Side-chain swaps in a nanobody against an anti-sigma factor antagonist

The target, an anti-sigma factor antagonist from an Armatimonadota bacterium: MAEAWRVSRLQIEVKYQDNIPIIAASGECDLITSRKLKETIDNLIATGHCKIIFDFTNMTYIDSSGFRTLLDAKKKTSLKGGDIVLVSPSSPVERVYKLLHLDELIVRTDEVESAVQKLETLSCS

The starting nanobody, numbered sequentially along its chain: EVQLQASGGGLVQPGGSLRLSCAASGIIMGLYRFSWYRQAPGKQREVVATIGARGRTKYQDSVEGRFTISRDMAKNTVYLQMNSLKPEDTAVYFCNAQDLLDLDEDYWGQGTQVTVSS

Predicted complex (target, then binder):
């Protein structure tokens, strides 16, 4: 066969609602695959975005390395007057989110529309 | 450079009120947990009230219902409203800011004396 069977462990799609990027990530986010997520975040920030929504509905695994990437995004966006919101995390993601006590720092919503509403009053600087 | 300046202490009669202020510079309020601690003579420093980066508050049992921690994001200031003060509230009060992105780092203000005389 000319093509090898490969299972991508993390797939990322970037969508937009009201000019706010939504990173829809699916699969597994760990030390290795989180680099792809970090690059996506850094590119969005470099092009002027300070408000980012993370749609983790289809994330099947995340560890502390994956959440470190979100914490870095929280810092970078906050420095510019923005924020991040985590939307609809799957049960495995929710468990790690709570275990790491990230509810004190990262806003979580059930729907993208709620995330947009929480972010729309912020202005990038 | 992060700096915390606590103020608002003083002498007050039992049942009185005081409002402590902690003016913060060099920080983004949404990335820090703020706490008020107190230390009475001969005792260990203890946490009195905490306000998280998203505004959630927690209180020591002995002050709940009497003290209110709050913040003004525009003024970069954290407050402790202390009502129904008792002699056992007499202490030096300190504000503390803990970096939620680097839990090894926290910052302390200078103490402000609260004295409740009977």
């Amino acid at each position: 066969m000319a093509e090898a069977w490969r299972v991508s462990r993390l797939q990322i799609e970037v969508k937009y609602q009201d000019n706010i990027p939504i990173i829809a990530a699916s699969g597994e986010c760990d030390l290795i695959t989180s680099r792809k997520l970090k690059e996506t975040i850094d590119n969005l920030i470099a092009t002027g975005h300070c408000k980012i929504i993370f749609d983790f509905t289809n994330m099947t695994y995340i560890d502390s390395s994956g959440f470190r990437t979100l914490l870095d995004a929280k810092k970078k966006t906050s420095l510019k007057g923005g924020d991040i919101v985590l939307v609809s995390p799957s049960s495995p993601v929710e468990r790690v989110y709570k275990l790491l006590h990230l509810d004190e720092l990262i806003v979580r919503t059930d729907e993208v529309e709620s995330a947009v509403q929480k972010l729309e009053t912020l202005s990038c600087s | 450079e992060v700096q915390l300046q606590a103020s608002g202490g003083g002498l007050v009669q039992p049942g009185g009120s005081l409002r402590l202020s902690c003016a913060a510079s060099g920080i983004i309020m949404g990335l820090y947990r703020f706490s008020w601690y107190r230390q009475a003579p001969g005792k260990q420093r203890e946490v009195v009230a905490t306000i998280g980066a998203r505004g959630r508050t927690k209180y020591q049992d002995s002050v709940e219902g009497r003290f209110t921690i709050s913040r003004d994001m525009a003024k970069n200031t954290v407050y402790l409203q202390m009502n129904s003060l008792k002699p056992e509230d007499t202490a030096v009060y300190f504000c503390n800011a803990q970096d939620l992105l680097d839990l090894d780092e926290d910052y302390w203000g200078q103490g402000t004396q609260v004295t409740v005389s009977s």

The target site includes a helical stretch from Arg68 to Leu79, nearby Asp83, and a segment from Asp103 to Val107. The nanobody meets it with Ile28, Leu31 and Arg33 in CDR1, Arg54 in CDR2, and Leu100 and Leu101 in CDR3.

All structures and binding outcomes here are computed, not measured. Each mutant swaps nanobody residues in the incumbent, the best design so far, and its swaps are kept only if it takes over.

Will the target be bound less tightly after Leu31 to Ala and Leu101 to Val?

Prediction: Yes, less tightly. Leu31 rests against target Lys74 and Ser78, and Leu101 against target Leu71, Lys75 and Leu105. The mutant cannot be placed reliably, perhaps because shorter side chains cover less of this surface.

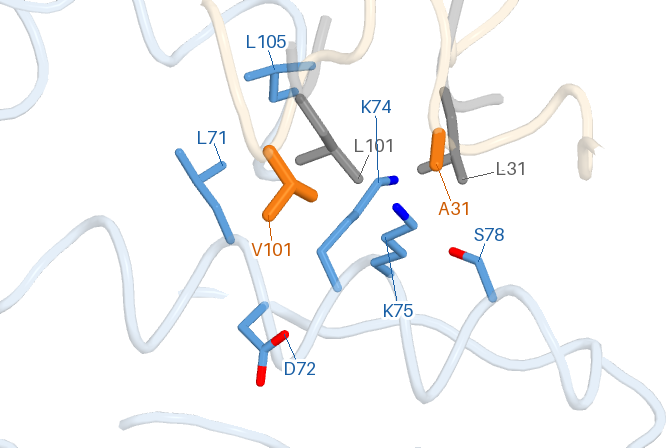
Leu31 to Ala and Leu101 to Val near target Leu71, Lys74 and Ser78, with old side chains gray, new ones orange and target residues blue. Here and below, any dashes link polar atoms that lie close in one sampled model; some don't hold up in repeat predictions, and the text doesn't count them.

How does the mutant with Arg33 to Ser and Leu100 to Tyr fare against the incumbent?

Prediction: It fares worse, and its position is uncertain. Serine cannot replace Arg33's salt bridge to target Glu104, and tyrosine may crowd Leu100's place against target Glu104 and Leu105.

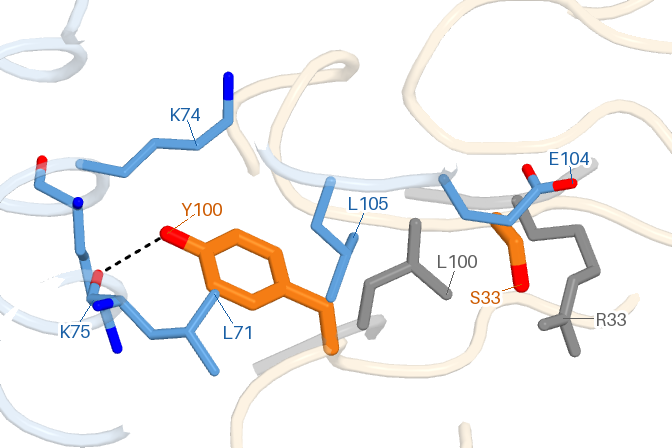
Arg33 to Ser and Leu100 to Tyr near target Glu104 and Leu105.

With Gly30 to Gln and Leu100 to Ala, would the nanobody hold on more firmly?

Prediction: No, less firmly. Gly30 only grazes target Lys74 and Leu105. Alanine probably sacrifices Leu100's packing, but no dependable structure emerges, and either swap could be responsible.

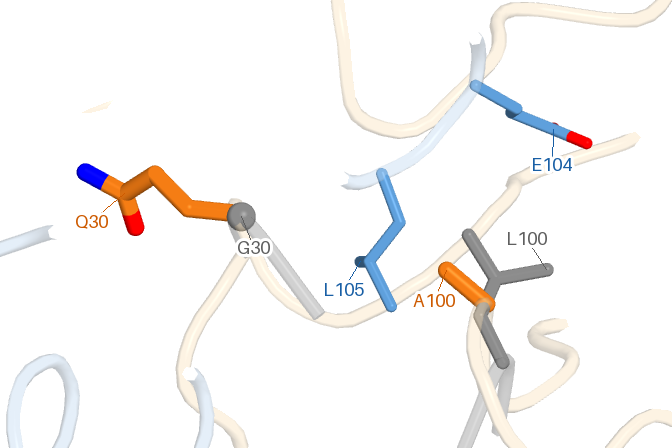
Gly30 to Gln and Leu100 to Ala, overlaid on the earlier pose, near target Glu104 and Leu105.

Are Ile28 to Ser and Leu101 to Ser together a help, a hindrance, or neither?

Prediction: A hindrance. Ile28 lies against target Ser78 and Leu79. Small polar serines probably give up nonpolar contact there and at Leu101's patch, though the mutant's placement is unresolved.

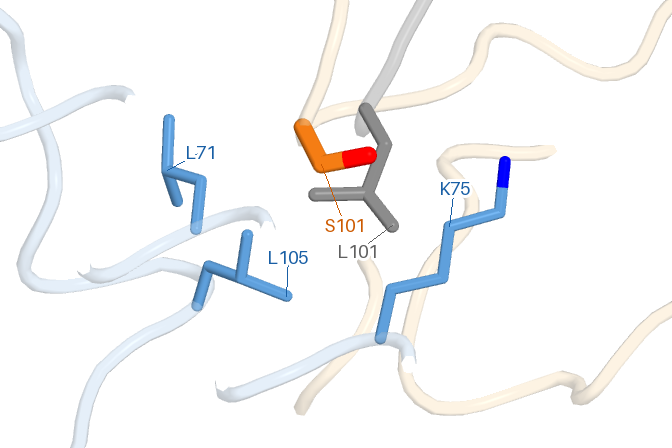
Leu101 to Ser near target Leu71, Lys75 and Leu105.

Is binding lost with Gly52 to Ser?

Prediction: Yes, binding declines. Gly52 just brushes target Glu104. The mutant has no trustworthy pose, so contacts do not explain the decline.

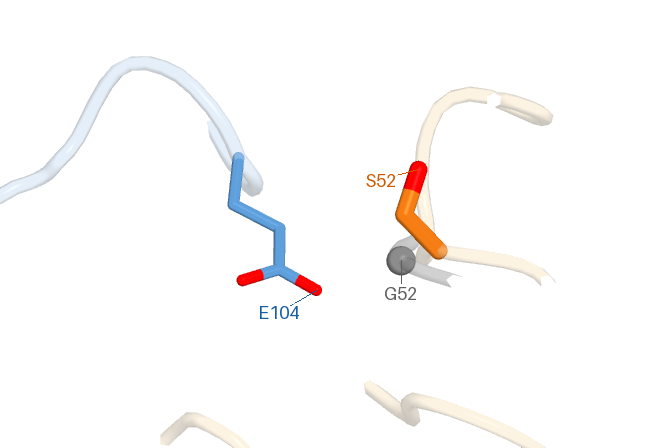
Gly52 to Ser near target Glu104.

Will the target be bound less tightly after Gly30 to Asn?

Prediction: No, more tightly, and this mutant becomes the incumbent. Where glycine offers almost nothing, asparagine hydrogen-bonds to target Ser78. That apparently outweighs Leu101's lost contact with target Leu105.

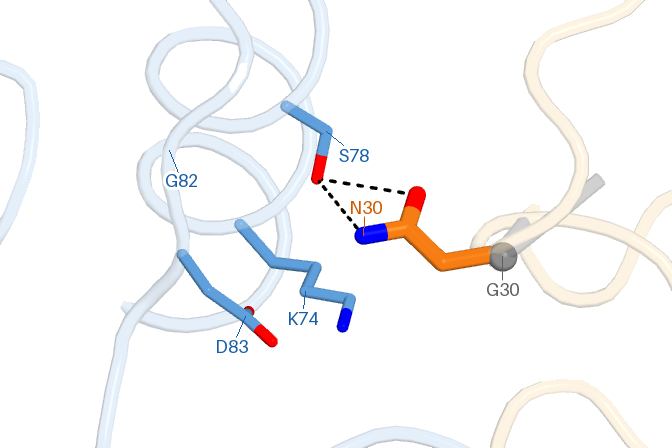
Gly30 to Asn near target Lys74, Ser78 and Asp83.

How does Leu101 to Ile fare against the incumbent?

Prediction: It fares better and is kept. Leucine touches target Leu71 and Lys75. Isoleucine keeps Leu71, trades Lys75 for Leu105, and hydrogen-bonds through its backbone to target Arg68. Branching nearer the backbone may seat the loop better.

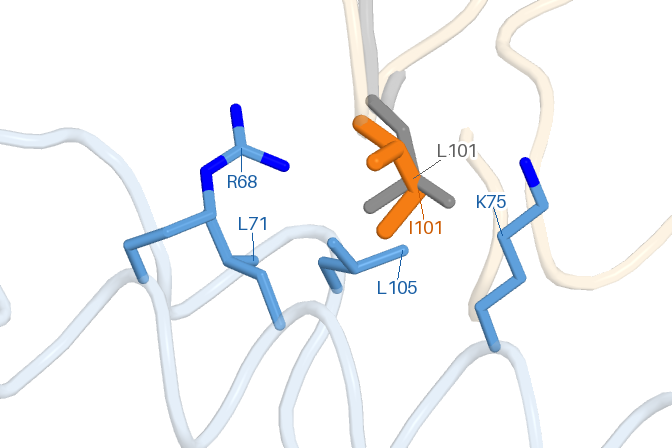
Leu101 to Ile near target Arg68, Leu71, Lys75 and Leu105.

With Asn30 to Tyr and Leu31 to Asp, would the nanobody hold on more firmly?

Prediction: No, far less firmly, with no reliable placement. The pair probably forfeits Asn30's hydrogen bond and puts a charge where Leu31 covers target Ser78 and the hydrocarbon stems of Lys74 and Lys75.

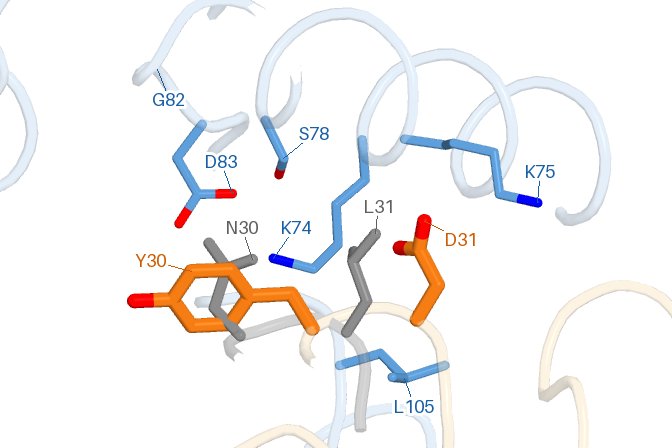
Asn30 to Tyr and Leu31 to Asp near target Lys74, Lys75 and Ser78.

What is the verdict on Leu100 to Lys: a help, a hindrance, or neither?

Prediction: A hindrance. Lysine retains leucine's contacts with target Glu104 and Leu105 and adds a salt bridge to Glu104, so contacts alone do not explain this. Stripping water from its charge may cost more than the bridge returns.

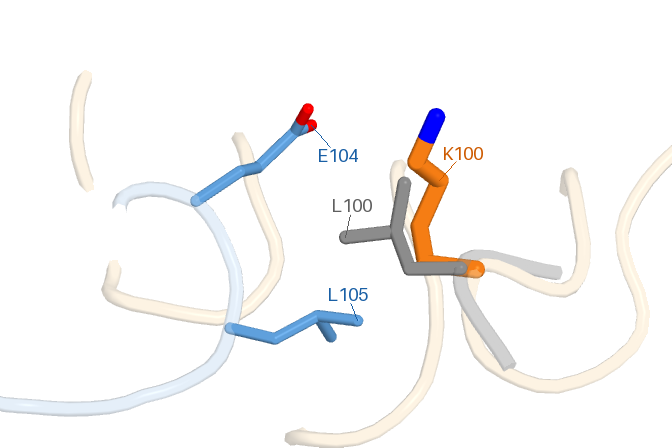
Leu100 to Lys near target Glu104 and Leu105.

Is binding lost with Arg54 to Pro and Leu100 to Val?

Prediction: Yes, binding declines sharply. Arg54 hydrogen-bonds to the backbone of target Asp103 and lies along Glu104, Leu105 and Val107. The new contacts are uncertain, but proline may distort CDR2, and valine has less reach than leucine.

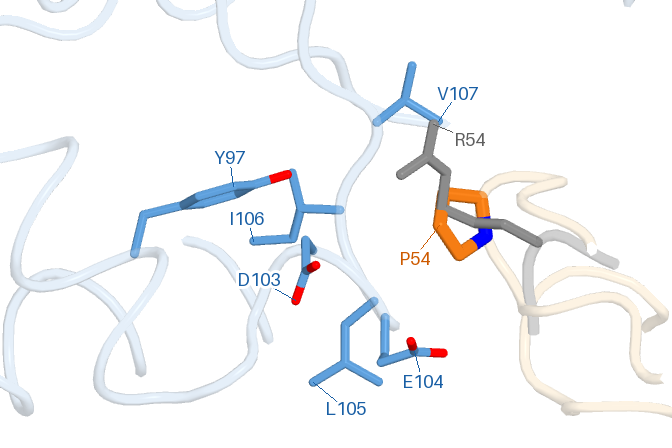
Arg54 to Pro near target Asp103 through Val107.

Will the target be bound less tightly after Arg33 to Ala and Arg54 to Tyr?

Prediction: Yes, far less tightly. Tyr54 hydrogen-bonds to target Lys74, Asp83 and the Leu105 backbone, and touches target Ile106 and Val107. However, Arg33's salt bridge and Arg54's bond to target Asp103 disappear, while CDR3 loses target Arg68, Leu71 and Glu104. These losses seem to outweigh tyrosine's gains.

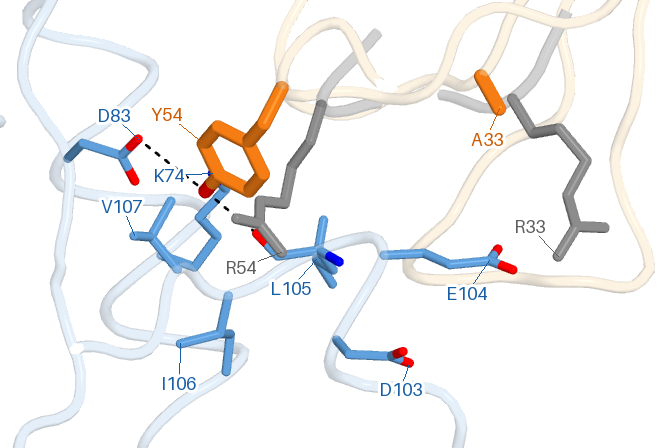
Arg33 to Ala and Arg54 to Tyr near target Lys74, Asp83 and Glu104.

How does Ile101 to Tyr fare against the incumbent?

Prediction: It fares far worse. Isoleucine fits against target Leu71 and Leu105, where an aromatic ring may be too bulky, though the model is too uncertain to show this.

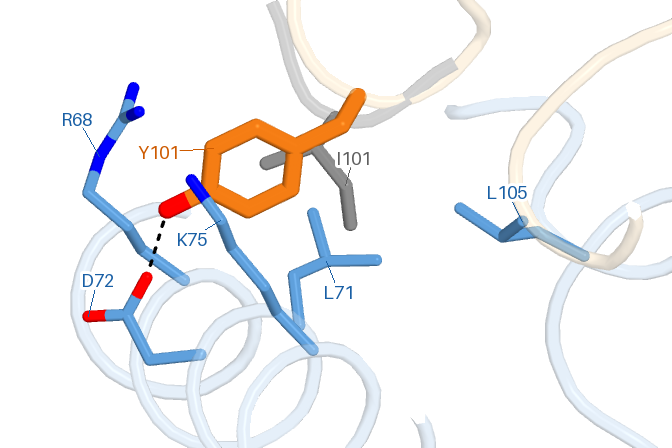
Ile101 to Tyr near target Arg68, Leu71 and Leu105.

With Arg54 to Lys and Asp102 to Tyr, would the nanobody hold on more firmly?

Prediction: No, far less firmly, and the arrangement is unclear. Lysine keeps the charge but may miss arginine's bond to target Asp103. Nanobody Asp102 has no consistent target contact, yet replacing it could disturb CDR3.

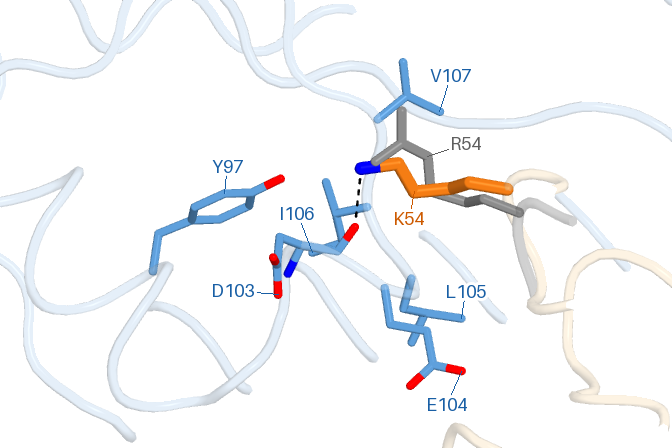
Arg54 to Lys near target Asp103 through Val107.

Are Gly52 to Ser and Arg54 to Thr together a help, a hindrance, or neither?

Prediction: A help, and both are kept. Ser52 settles against target Glu104. Thr54 preserves arginine's contacts and adds target Ile106, and the backbones of nanobody Ala53 and Thr54 both hydrogen-bond to that of Glu104. Asn30 gains bonds to target Lys74 and Asp83, although Leu31 loses target Lys75 and Ile101 loses target Arg68.

The shorter threonine may let the backbones approach. Since Ser52 alone hurts an earlier incumbent and Thr54 is never tried alone, the credit stays with the pair.

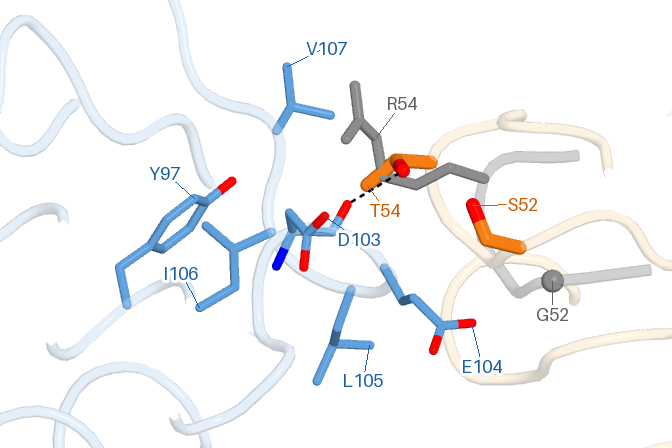
Gly52 to Ser and Arg54 to Thr near target Asp103 through Val107.

Is binding lost with Ile28 to Val, Arg56 to Ile and Asp106 to Asn?

Prediction: No, it improves, and this mutant takes over. Val28 keeps target Ser78 but loses Leu79. Ile56 touches target Asp103 without arginine's salt bridge, and nanobody position 106 has no stable contact before or after. Ile101 shifts from target Leu71 to Lys75. These contacts do not explain the gain.

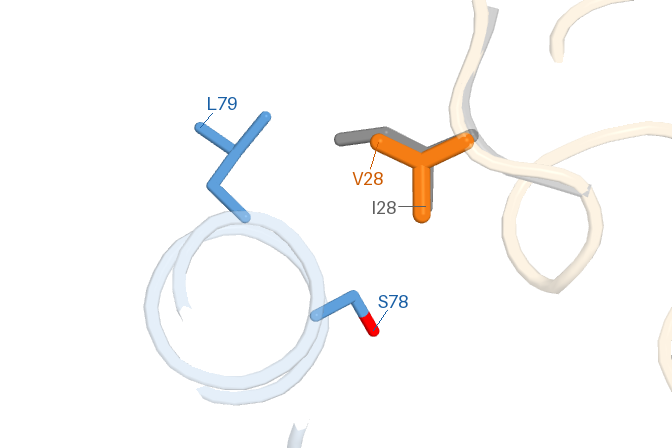
Ile28 to Val near target Ser78 and Leu79.

This last incumbent is the overall best, predicted to bind far better than the start. It carries Val28, Asn30, Ser52, Thr54, Ile56, Ile101 and Asn106: EVQLQASGGGLVQPGGSLRLSCAASGIVMNLYRFSWYRQAPGKQREVVATISATGITKYQDSVEGRFTISRDMAKNTVYLQMNSLKPEDTAVYFCNAQDLIDLDENYWGQGTQVTVSS

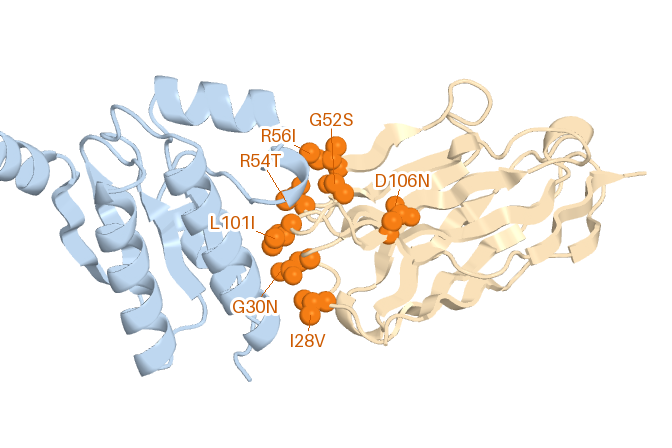
The final complex, with the target pale blue, the nanobody pale orange and side chains that differ from the start as orange spheres.

Along the target's helical stretch, the predictions favor aliphatic side chains at nanobody positions 28, 31 and 101, with Asn30 hydrogen-bonding to target Lys74, Ser78 and Asp83. Around target Glu104, they favor a salt bridge from Arg33, nonpolar packing from Leu100, and compact Ser52 and Thr54 together, with CDR2 meeting the target backbone to backbone.

They disfavor tyrosine at nanobody position 101, lysine at 100, and Ser52 as a lone swap in the starting design. On the weaker evidence of paired swaps, they also disfavor shrinking Leu31, Leu100 or residue 101, removing Arg33, placing glutamine or tyrosine at 30, and placing proline, tyrosine or lysine at 54.